Engineer: The target is RNA polymerase subunit sigma-24 from Planctomycetota: MESADRKDIAACLNGDKNSYANLVRRYEKQITKLMWRFSRDPRVCEELVQEVFVEAYLSLSSYRGEAPFLHWMRRIGSRVGYRFWKQQAKAKSTVPLADFDAIETEAVDKVDPSVAAEILHSLLAQLPRADRLVLMLMYFEKCSTKQIAEQMGWSRAVVKMRAFRARRKLKTIAERENLWEKLGWIH

The starting design is a 64-residue minibinder: MTKEEVRELYREVRKKDLGSDPFSDSFLIFESDKELFSNFEKMLKKLDRYFFGGDDDLEDDLDD

A model of the two together, with the target as the first chain:
């Protein structure tokens, strides 16, 4: 997998445009899974995946091979997803705000991953987008505060403050909505 | 390649190799939701220790 990545990347950089199709085939599913975390609308998610591959191609000469290519692409995906959240917030300022609550879930005795994911998305949507991103990078992409700071152009102190604030807001919302019981967890 | 040329290449790969609509494939969507829930569960377990008198400093678990 990694040696095939090096061959295809080198071919792309040497002008073989069709070798990029190999990278798309290899990683499209993993990038789709990532972008589904940023949008639950299938058409929007597909557009985000396309944009990840566009940006990855345009930045390909910047890939130094210090991390696996998939990890490098996931960082691009996270930035694309964050940019989408910024654009979505601007668009929603001109649209009625009631439909977010239409995705409400009922209380569940057993945790179905799809139901739990919907609950999580509704919870995270209540956080400021920077707080959402910090939680996602820390817990789902396993980024350190240093890595998040470098990727986003923030100080490490700001990242730590946002992480702390995001956890406190999450705790407050989870208690208010009784999410521990809805997810089938008993404290 | 230009941005539009890359988009066209992506669309061609999608049409030829990935089928018409991967989001109608509940397996891929379910796999993404499973991964999200597993990582969220780990976060909730750390928060649960925080809420009930355990570890007060969750940030240091992820800081190198």
């Amino acid at each position: 997998m990694e040696s095939a990545d090096r061959k295809d990347i080198a071919a792309c950089l040497n002008g073989d445009k069709n070798s990029y199709a190999n990278l798309v085939r290899r990683y499209e599913k993993q990038i789709t899974k990532l972008m589904w975390r940023f949008s639950r609308d299938p058409r929007v998610c597909e557009e985000l995946v396309q944009e990840v591959f566009v940006e990855a191609y345009l930045s390909l000469s910047s890939y130094r091979g210090e991390a696996p290519f998939l990890h490098w692409m996931r960082r691009i995906g996270s930035r694309v997803g964050y940019r989408f959240w910024k654009q979505q917030a601007k668009a929603k300022s001109t649209v009625p705000l009631a439909d977010f609550d239409a995705i409400e879930t009922e209380a569940v005795d057993k945790v179905d991953p799809s139901v739990a994911a919907e609950i999580l998305h509704s919870l995270l949507a209540q956080l400021p987008r920077a707080d959402r991103l910090v939680l996602m990078l820390m817990y789902f992409e396993k980024c350190s505060t240093k890595q998040i700071a470098e990727q986003m152009g923030w100080s490490r102190a700001v990242v730590k403050m946002r992480a702390f604030r995001a956890r406190r807001k999450l705790k407050t919302i989870a208690e208010r909505e009784n999410l521990w019981e809805k997810l089938g967890w008993i404290h | 390649m230009t941005k539009e040329e890359v988009r066209e290449l992506y669309r061609e790969v999608r049409k030829k190799d990935l089928g018409s609509d991967p989001f109608s494939d509940s397996f891929l969507i379910f796999e993404s939701d499973k991964e999200l829930f597993s990582n969220f569960e780990k976060m909730l377990k750390k928060l649960d220790r925080y809420f009930f008198g355990g570890d007060d400093d969750l940030e240091d678990d992820l800081d190198d």

Where does it sit?

Analyst: Binder helix 1 covers a hydrophobic patch around target Tyr20, Val54 and Tyr57. Helix 2 runs from target Trp36 and Arg37 across Leu120 toward Trp180, and an acidic tail follows. All structures and binding outcomes here are computed, not measured.

Engineer: Binder Arg14 forms a salt bridge with target Glu46. How would you describe the impact of R14L on binding?

Analyst: Negligible, the prediction suggests. Leucine touches target Glu28 instead, so the bridge seems dispensable. The starting design remains our reference, the best so far, on which each variant is built.

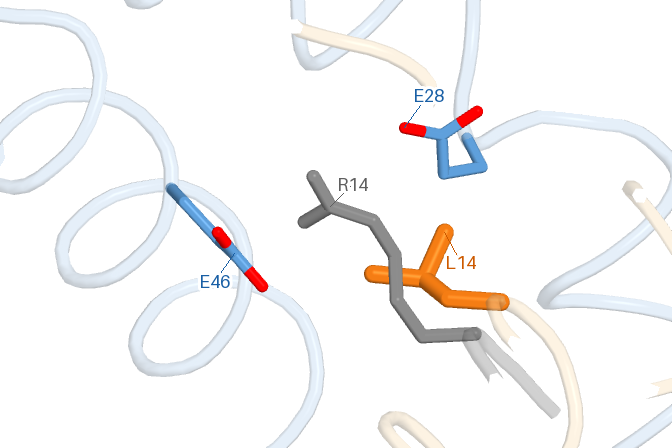
R14L with target Glu28 and Glu46, showing the old side chain in gray, the new in orange and target residues in blue. Each close-up shows one of several predicted models, with close polar atoms joined by dashes; the discussion ignores those that don't recur across predictions.

Engineer: Binder Glu41 rests against target Trp185. Is the effect of E41R on affinity positive, negative, or null?

Analyst: Positive, as modelled, making this the reference. Arginine keeps that contact and adds target Val108, perhaps through its longer reach.

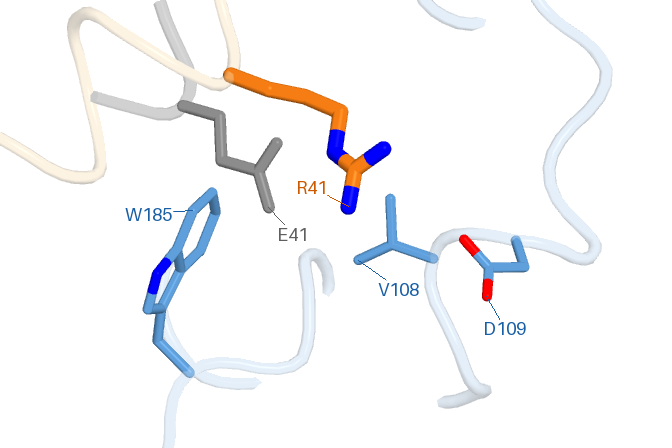
E41R with target Val108, Asp109 and Trp185.

Engineer: Binder Leu47 touches target Tyr139, Arg167 and Leu170, while binder Asp60 grazes target Ser144. Is L47I with D60A an upgrade?

Analyst: No, more of a predicted sidegrade. Isoleucine loses target Leu170 but preserves the greasy character, which may suffice. Alanine has no lasting partner.

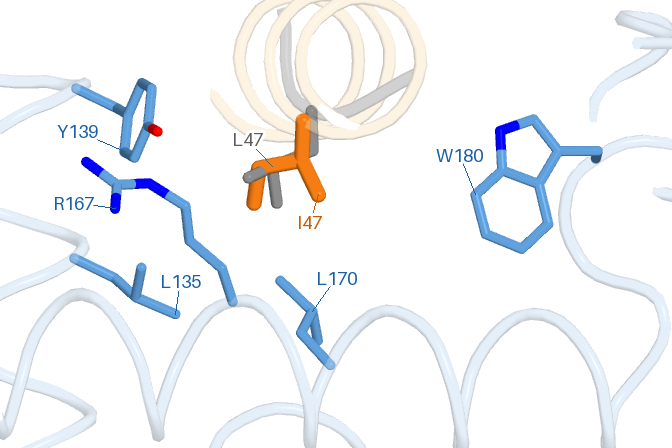
L47I with target Tyr139, Arg167 and Leu170.

Engineer: Binder Arg7 touches target Gln50 and pairs with Glu51. How does R7H, together with D60H in the tail, affect binding?

Analyst: Negatively, by prediction. His7 hydrogen-bonds to target Gln50 and meets Val54, while His60 holds nothing. The lost salt bridge may matter, though neither swap is isolated.

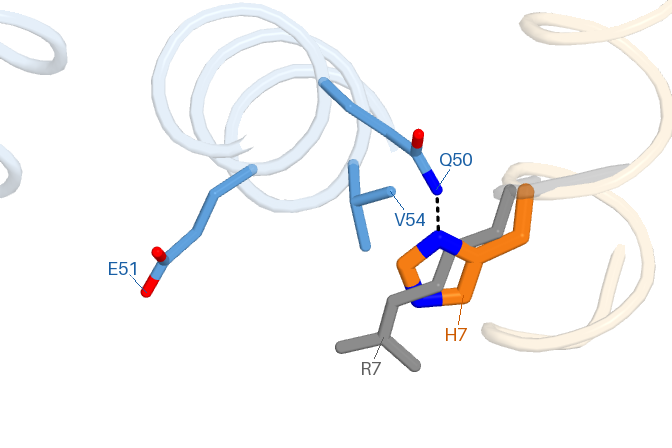
R7H with target Gln50, Glu51 and Val54.

Engineer: Binder Val6 touches target Val54 and Tyr57, binder Asn39 meets target Phe140, and binder Leu47 and Phe51 share target Arg167. What is the effect of V6Y, N39W, L47D and F51D on affinity?

Analyst: Negative, as computed, and the binder shifts. Both new aromatics gain contacts, but both aspartates disengage. Putting charges on helix 2's hydrophobic face is a plausible cause.

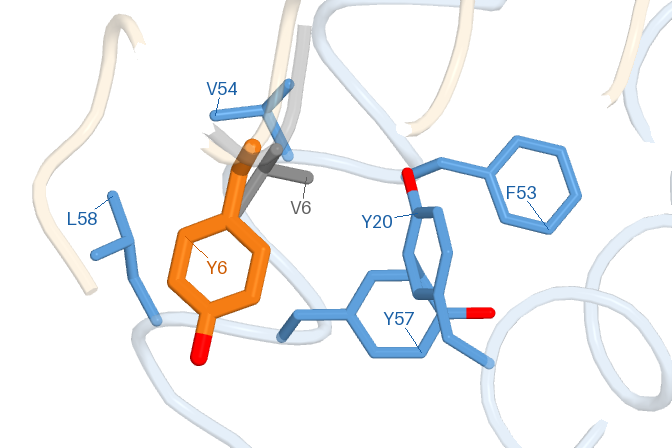
V6Y with target Val54, Tyr57 and Leu58.

Engineer: Binder Leu36 touches target Ala117, and binder Asp48 meets target Trp180 and hydrogen-bonds to His187. Is L36D with D48Y an upgrade?

Analyst: Yes, a predicted upgrade, and the new reference. Asp36 forms a salt bridge with target Arg37 and a hydrogen bond with His121. Tyr48 lies against target Trp180 and Ile186. Each seems to match its neighbours' chemistry, so either could be responsible.

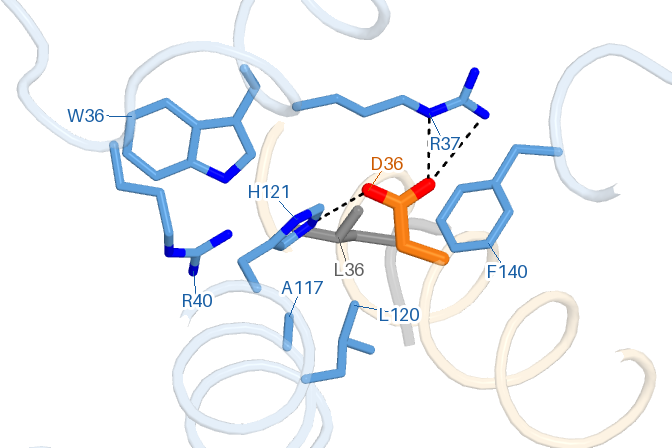
L36D with target Arg37, Ala117 and His121.

Engineer: Binder Pro22 skims target Glu28 and Glu46. How would you describe the impact of P22Y?

Analyst: Negligible, going by the prediction. Tyrosine settles against both and adds target Thr32, but covering such polar surface may earn little.

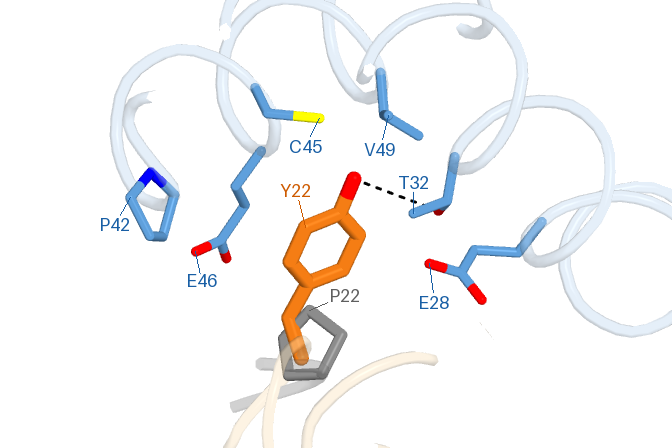
P22Y with target Glu28, Thr32 and Glu46.

Engineer: Binder Lys45 leans on target Trp185, binder Glu31 and Tyr50 brush target Lys33 and Phe164 respectively, and binder Leu62 is free. Are E31F, K45T, Y50L and L62I together positive, negative, or null?

Analyst: Strongly negative for predicted affinity. Thr45 nearly loses target Trp185, binder Phe31 and Leu50 find no partners, and Ile62 reaches target Met138. Binder Asp36 and Phe37 also lose contacts, though these changes don't clearly explain so large a drop.

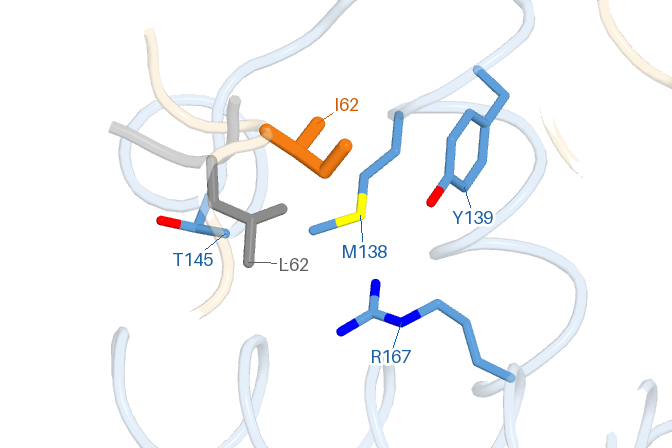
L62I with target Met138 and Tyr139.

Engineer: Binder Leu47 now touches target Arg167 and Leu170. Is L47I alone an upgrade?

Analyst: No, a sidegrade as modelled. Isoleucine keeps both partners, so either shape seems to fit.

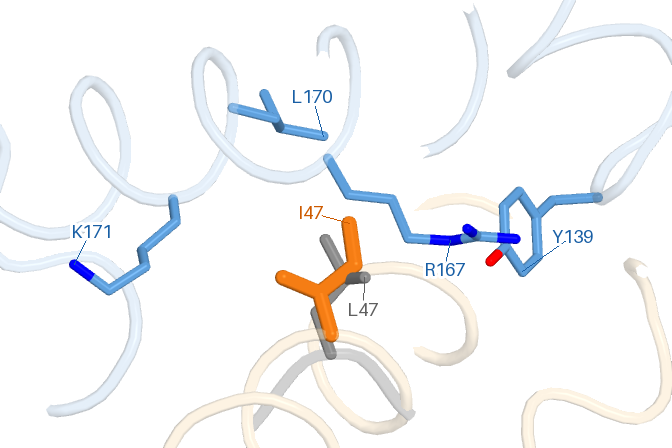
L47I with target Arg167 and Leu170.

Engineer: Binder Asp63 sits against target Ser144. What impact does D63N have on binding?

Analyst: Next to none is expected. Asparagine only brushes target Arg156 and Lys160, suggesting this tail charge contributes little.

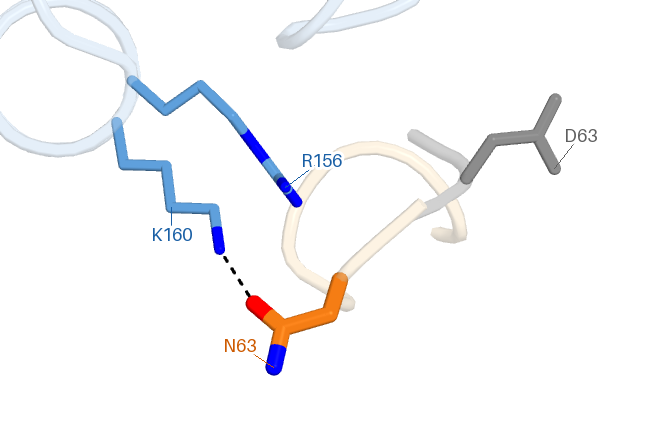
D63N with target Arg156 and Lys160, the old binder overlaid on the new pose.

Engineer: Binder Phe40 nestles among target Leu120, Leu124 and Leu179. Is the effect of F40Q positive, negative, or null?

Analyst: Negative, with a large predicted loss. Glutamine hydrogen-bonds to the backbone of target Ala117 but gives up Leu124 and Leu179. A polar amide probably cannot replace a ring buried among leucines.

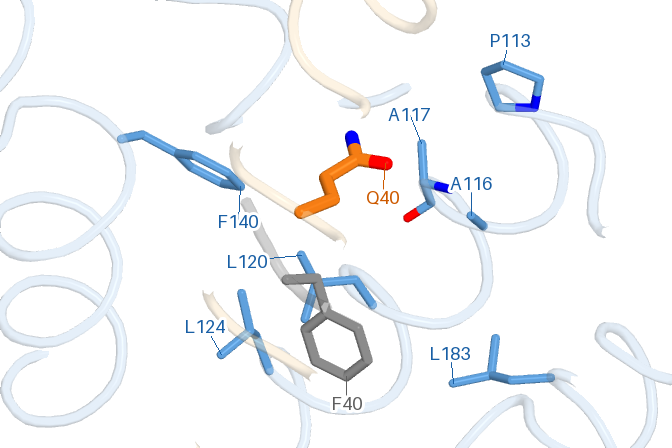
F40Q with target Ala117, Leu120 and Leu124.

Engineer: Binder Met1 touches target Lys17 and Tyr57, binder Leu9 covers target Tyr20 and Ala21, and binder Tyr48 meets target Trp180 and Ile186. Are M1A, L9A and Y48V, plus D63N, an upgrade?

Analyst: No, a computed downgrade. Ala1 keeps only target Tyr57, Val48 keeps only target Trp180, and binder Ala9 disengages. Since D63N alone changes little, the shrunken side chains are the likelier cause.

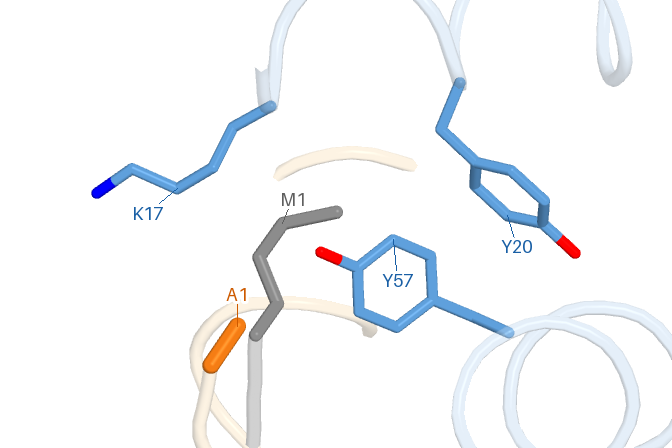
M1A with target Lys17, Tyr20 and Tyr57.

Engineer: Binder Phe51 lies along target Arg167, Arg168 and Lys171. How would you describe the impact of F51Y?

Analyst: Most likely negligible for predicted binding. Tyrosine retains only target Lys171, yet either ring appears acceptable.

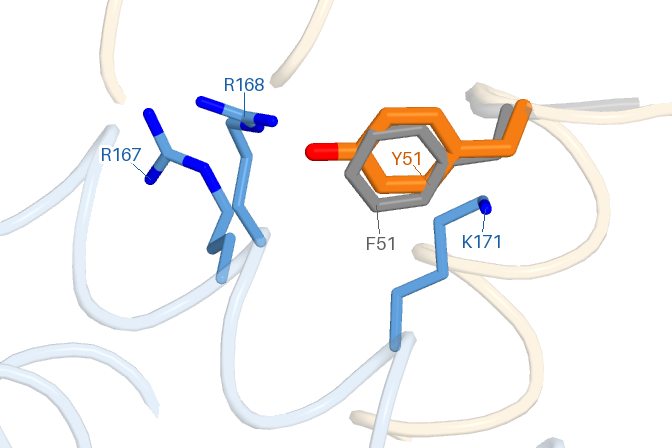
F51Y with target Arg167, Arg168 and Lys171.

Engineer: Binder Phe23 covers target Thr32, Trp36, Pro42 and Cys45. Binder Ser24 and Asp56 are free, and Leu47 sits as before. What is the effect of F23Q, S24P, L47I and D56F?

Analyst: Positive for modelled affinity, so all four enter the reference. Gln23 keeps target Pro42, while Pro24 takes over target Thr32 and Cys45 and shares Pro42, possibly stiffening the loop. Ile47 adds target Trp180, and binder Phe56 stays free. No single swap can claim the gain.

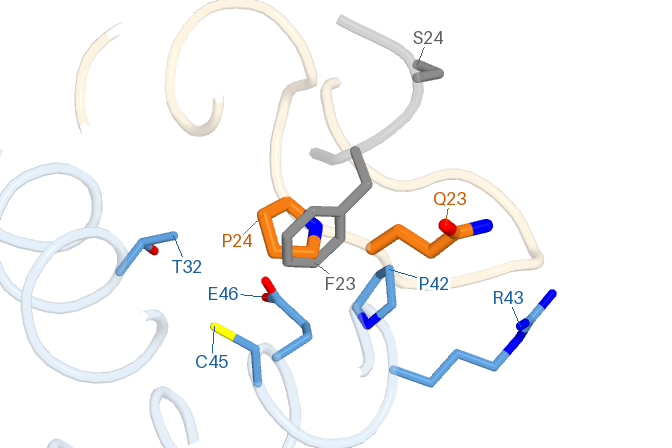
F23Q and S24P with target Thr32, Pro42 and Cys45, the old binder overlaid on the new pose.

Engineer: Binder Val6 touches target Tyr20, Val54 and Tyr57, and binder Pro24 sits as just described. Salt bridges join Arg7 to target Glu51, and binder Asp64 to target Arg156 and Lys160. Are V6M, R7I, P24L and D64E an upgrade?

Analyst: No, a predicted downgrade. Met6 keeps valine's partners and Leu24 trades target Thr32 for Trp36, but those salt bridges vanish. Lost charge pairing or a looser loop could explain it.

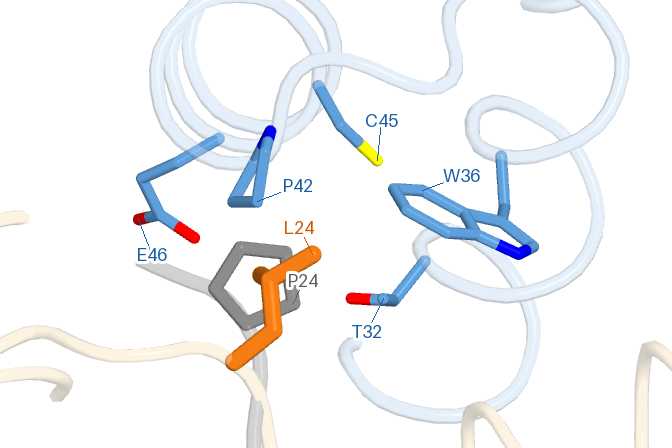
P24L with target Thr32, Trp36, Pro42 and Cys45.

Engineer: Binder Asp33 hydrogen-bonds to target Trp36 and pairs with Arg40, while binder Asp60 is free. How do D33Q and D60N affect binding?

Analyst: Negatively, the prediction suggests. Gln33 still touches the target but loses both polar links, and binder Asn60 stays free. That points toward position 33 without proving it.

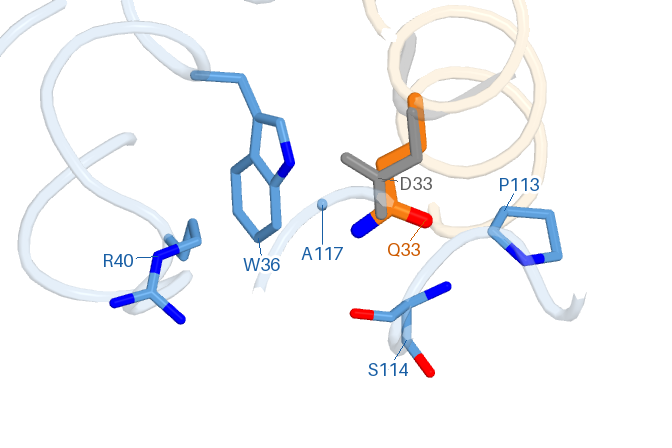
D33Q with target Trp36 and Arg40.

Engineer: Binder Lys3 rests on target Val54 and Leu58. Is the effect of K3P positive, negative, or null?

Analyst: Null, as computed. Proline keeps target Leu58 and is probably tolerated because it sits in the helix's first turn.

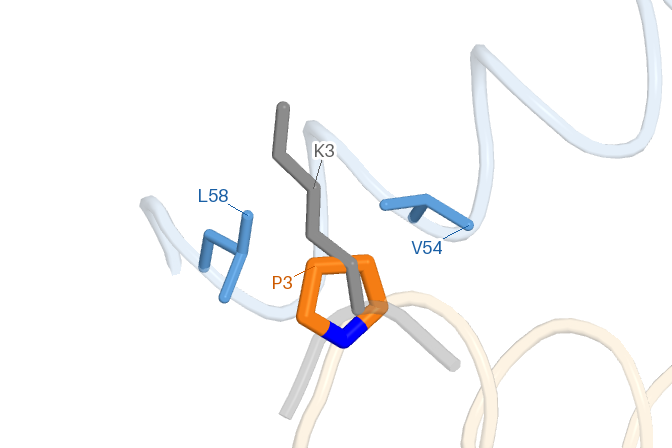
K3P with target Val54 and Leu58.

Engineer: Which design comes out best overall?

Analyst: The one carrying F23Q, S24P, L36D, E41R, L47I, D48Y and D56F, predicted to bind far better than the start, with a confidently modelled interface: MTKEEVRELYREVRKKDLGSDPQPDSFLIFESDKEDFSNFRKMLKKIYRYFFGGDFDLEDDLDD

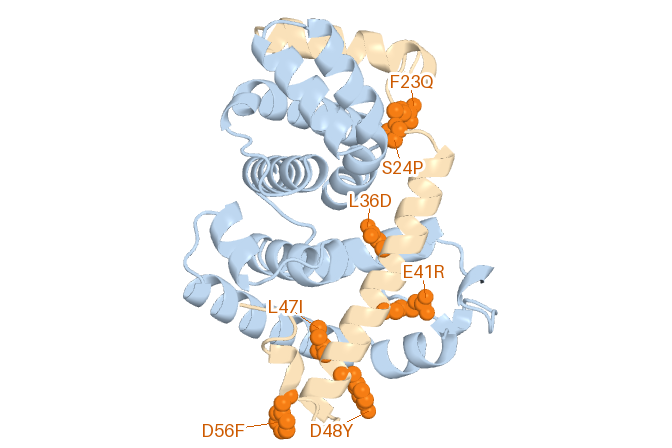
The final complex, with the target pale blue, the binder pale orange and side chains changed from the start as orange spheres.

Engineer: So what does this target want from a binder?

Analyst: The predictions favor a hydrophobic face on helix 2, most clearly Phe40 among the target's leucines. Along that helix they prefer arginine to glutamate at 41, and accept leucine or isoleucine at 47 and phenylalanine or tyrosine at 51.

Evidence from combined swaps is less certain. It favors binder Asp33 and Asp36 facing target Arg40 and Arg37, binder Tyr48 against target Trp180, and proline at loop position 24. On helix 1, it supports keeping Met1, Leu9 and the Arg7 salt bridge.

Avoid putting polar or acidic side chains at binder positions 40, 47 and 51, trimming well-packed ones, or breaking the charge pairs at 7 and 33. Extra contact alone, as with binder Tyr22, need not improve predicted binding.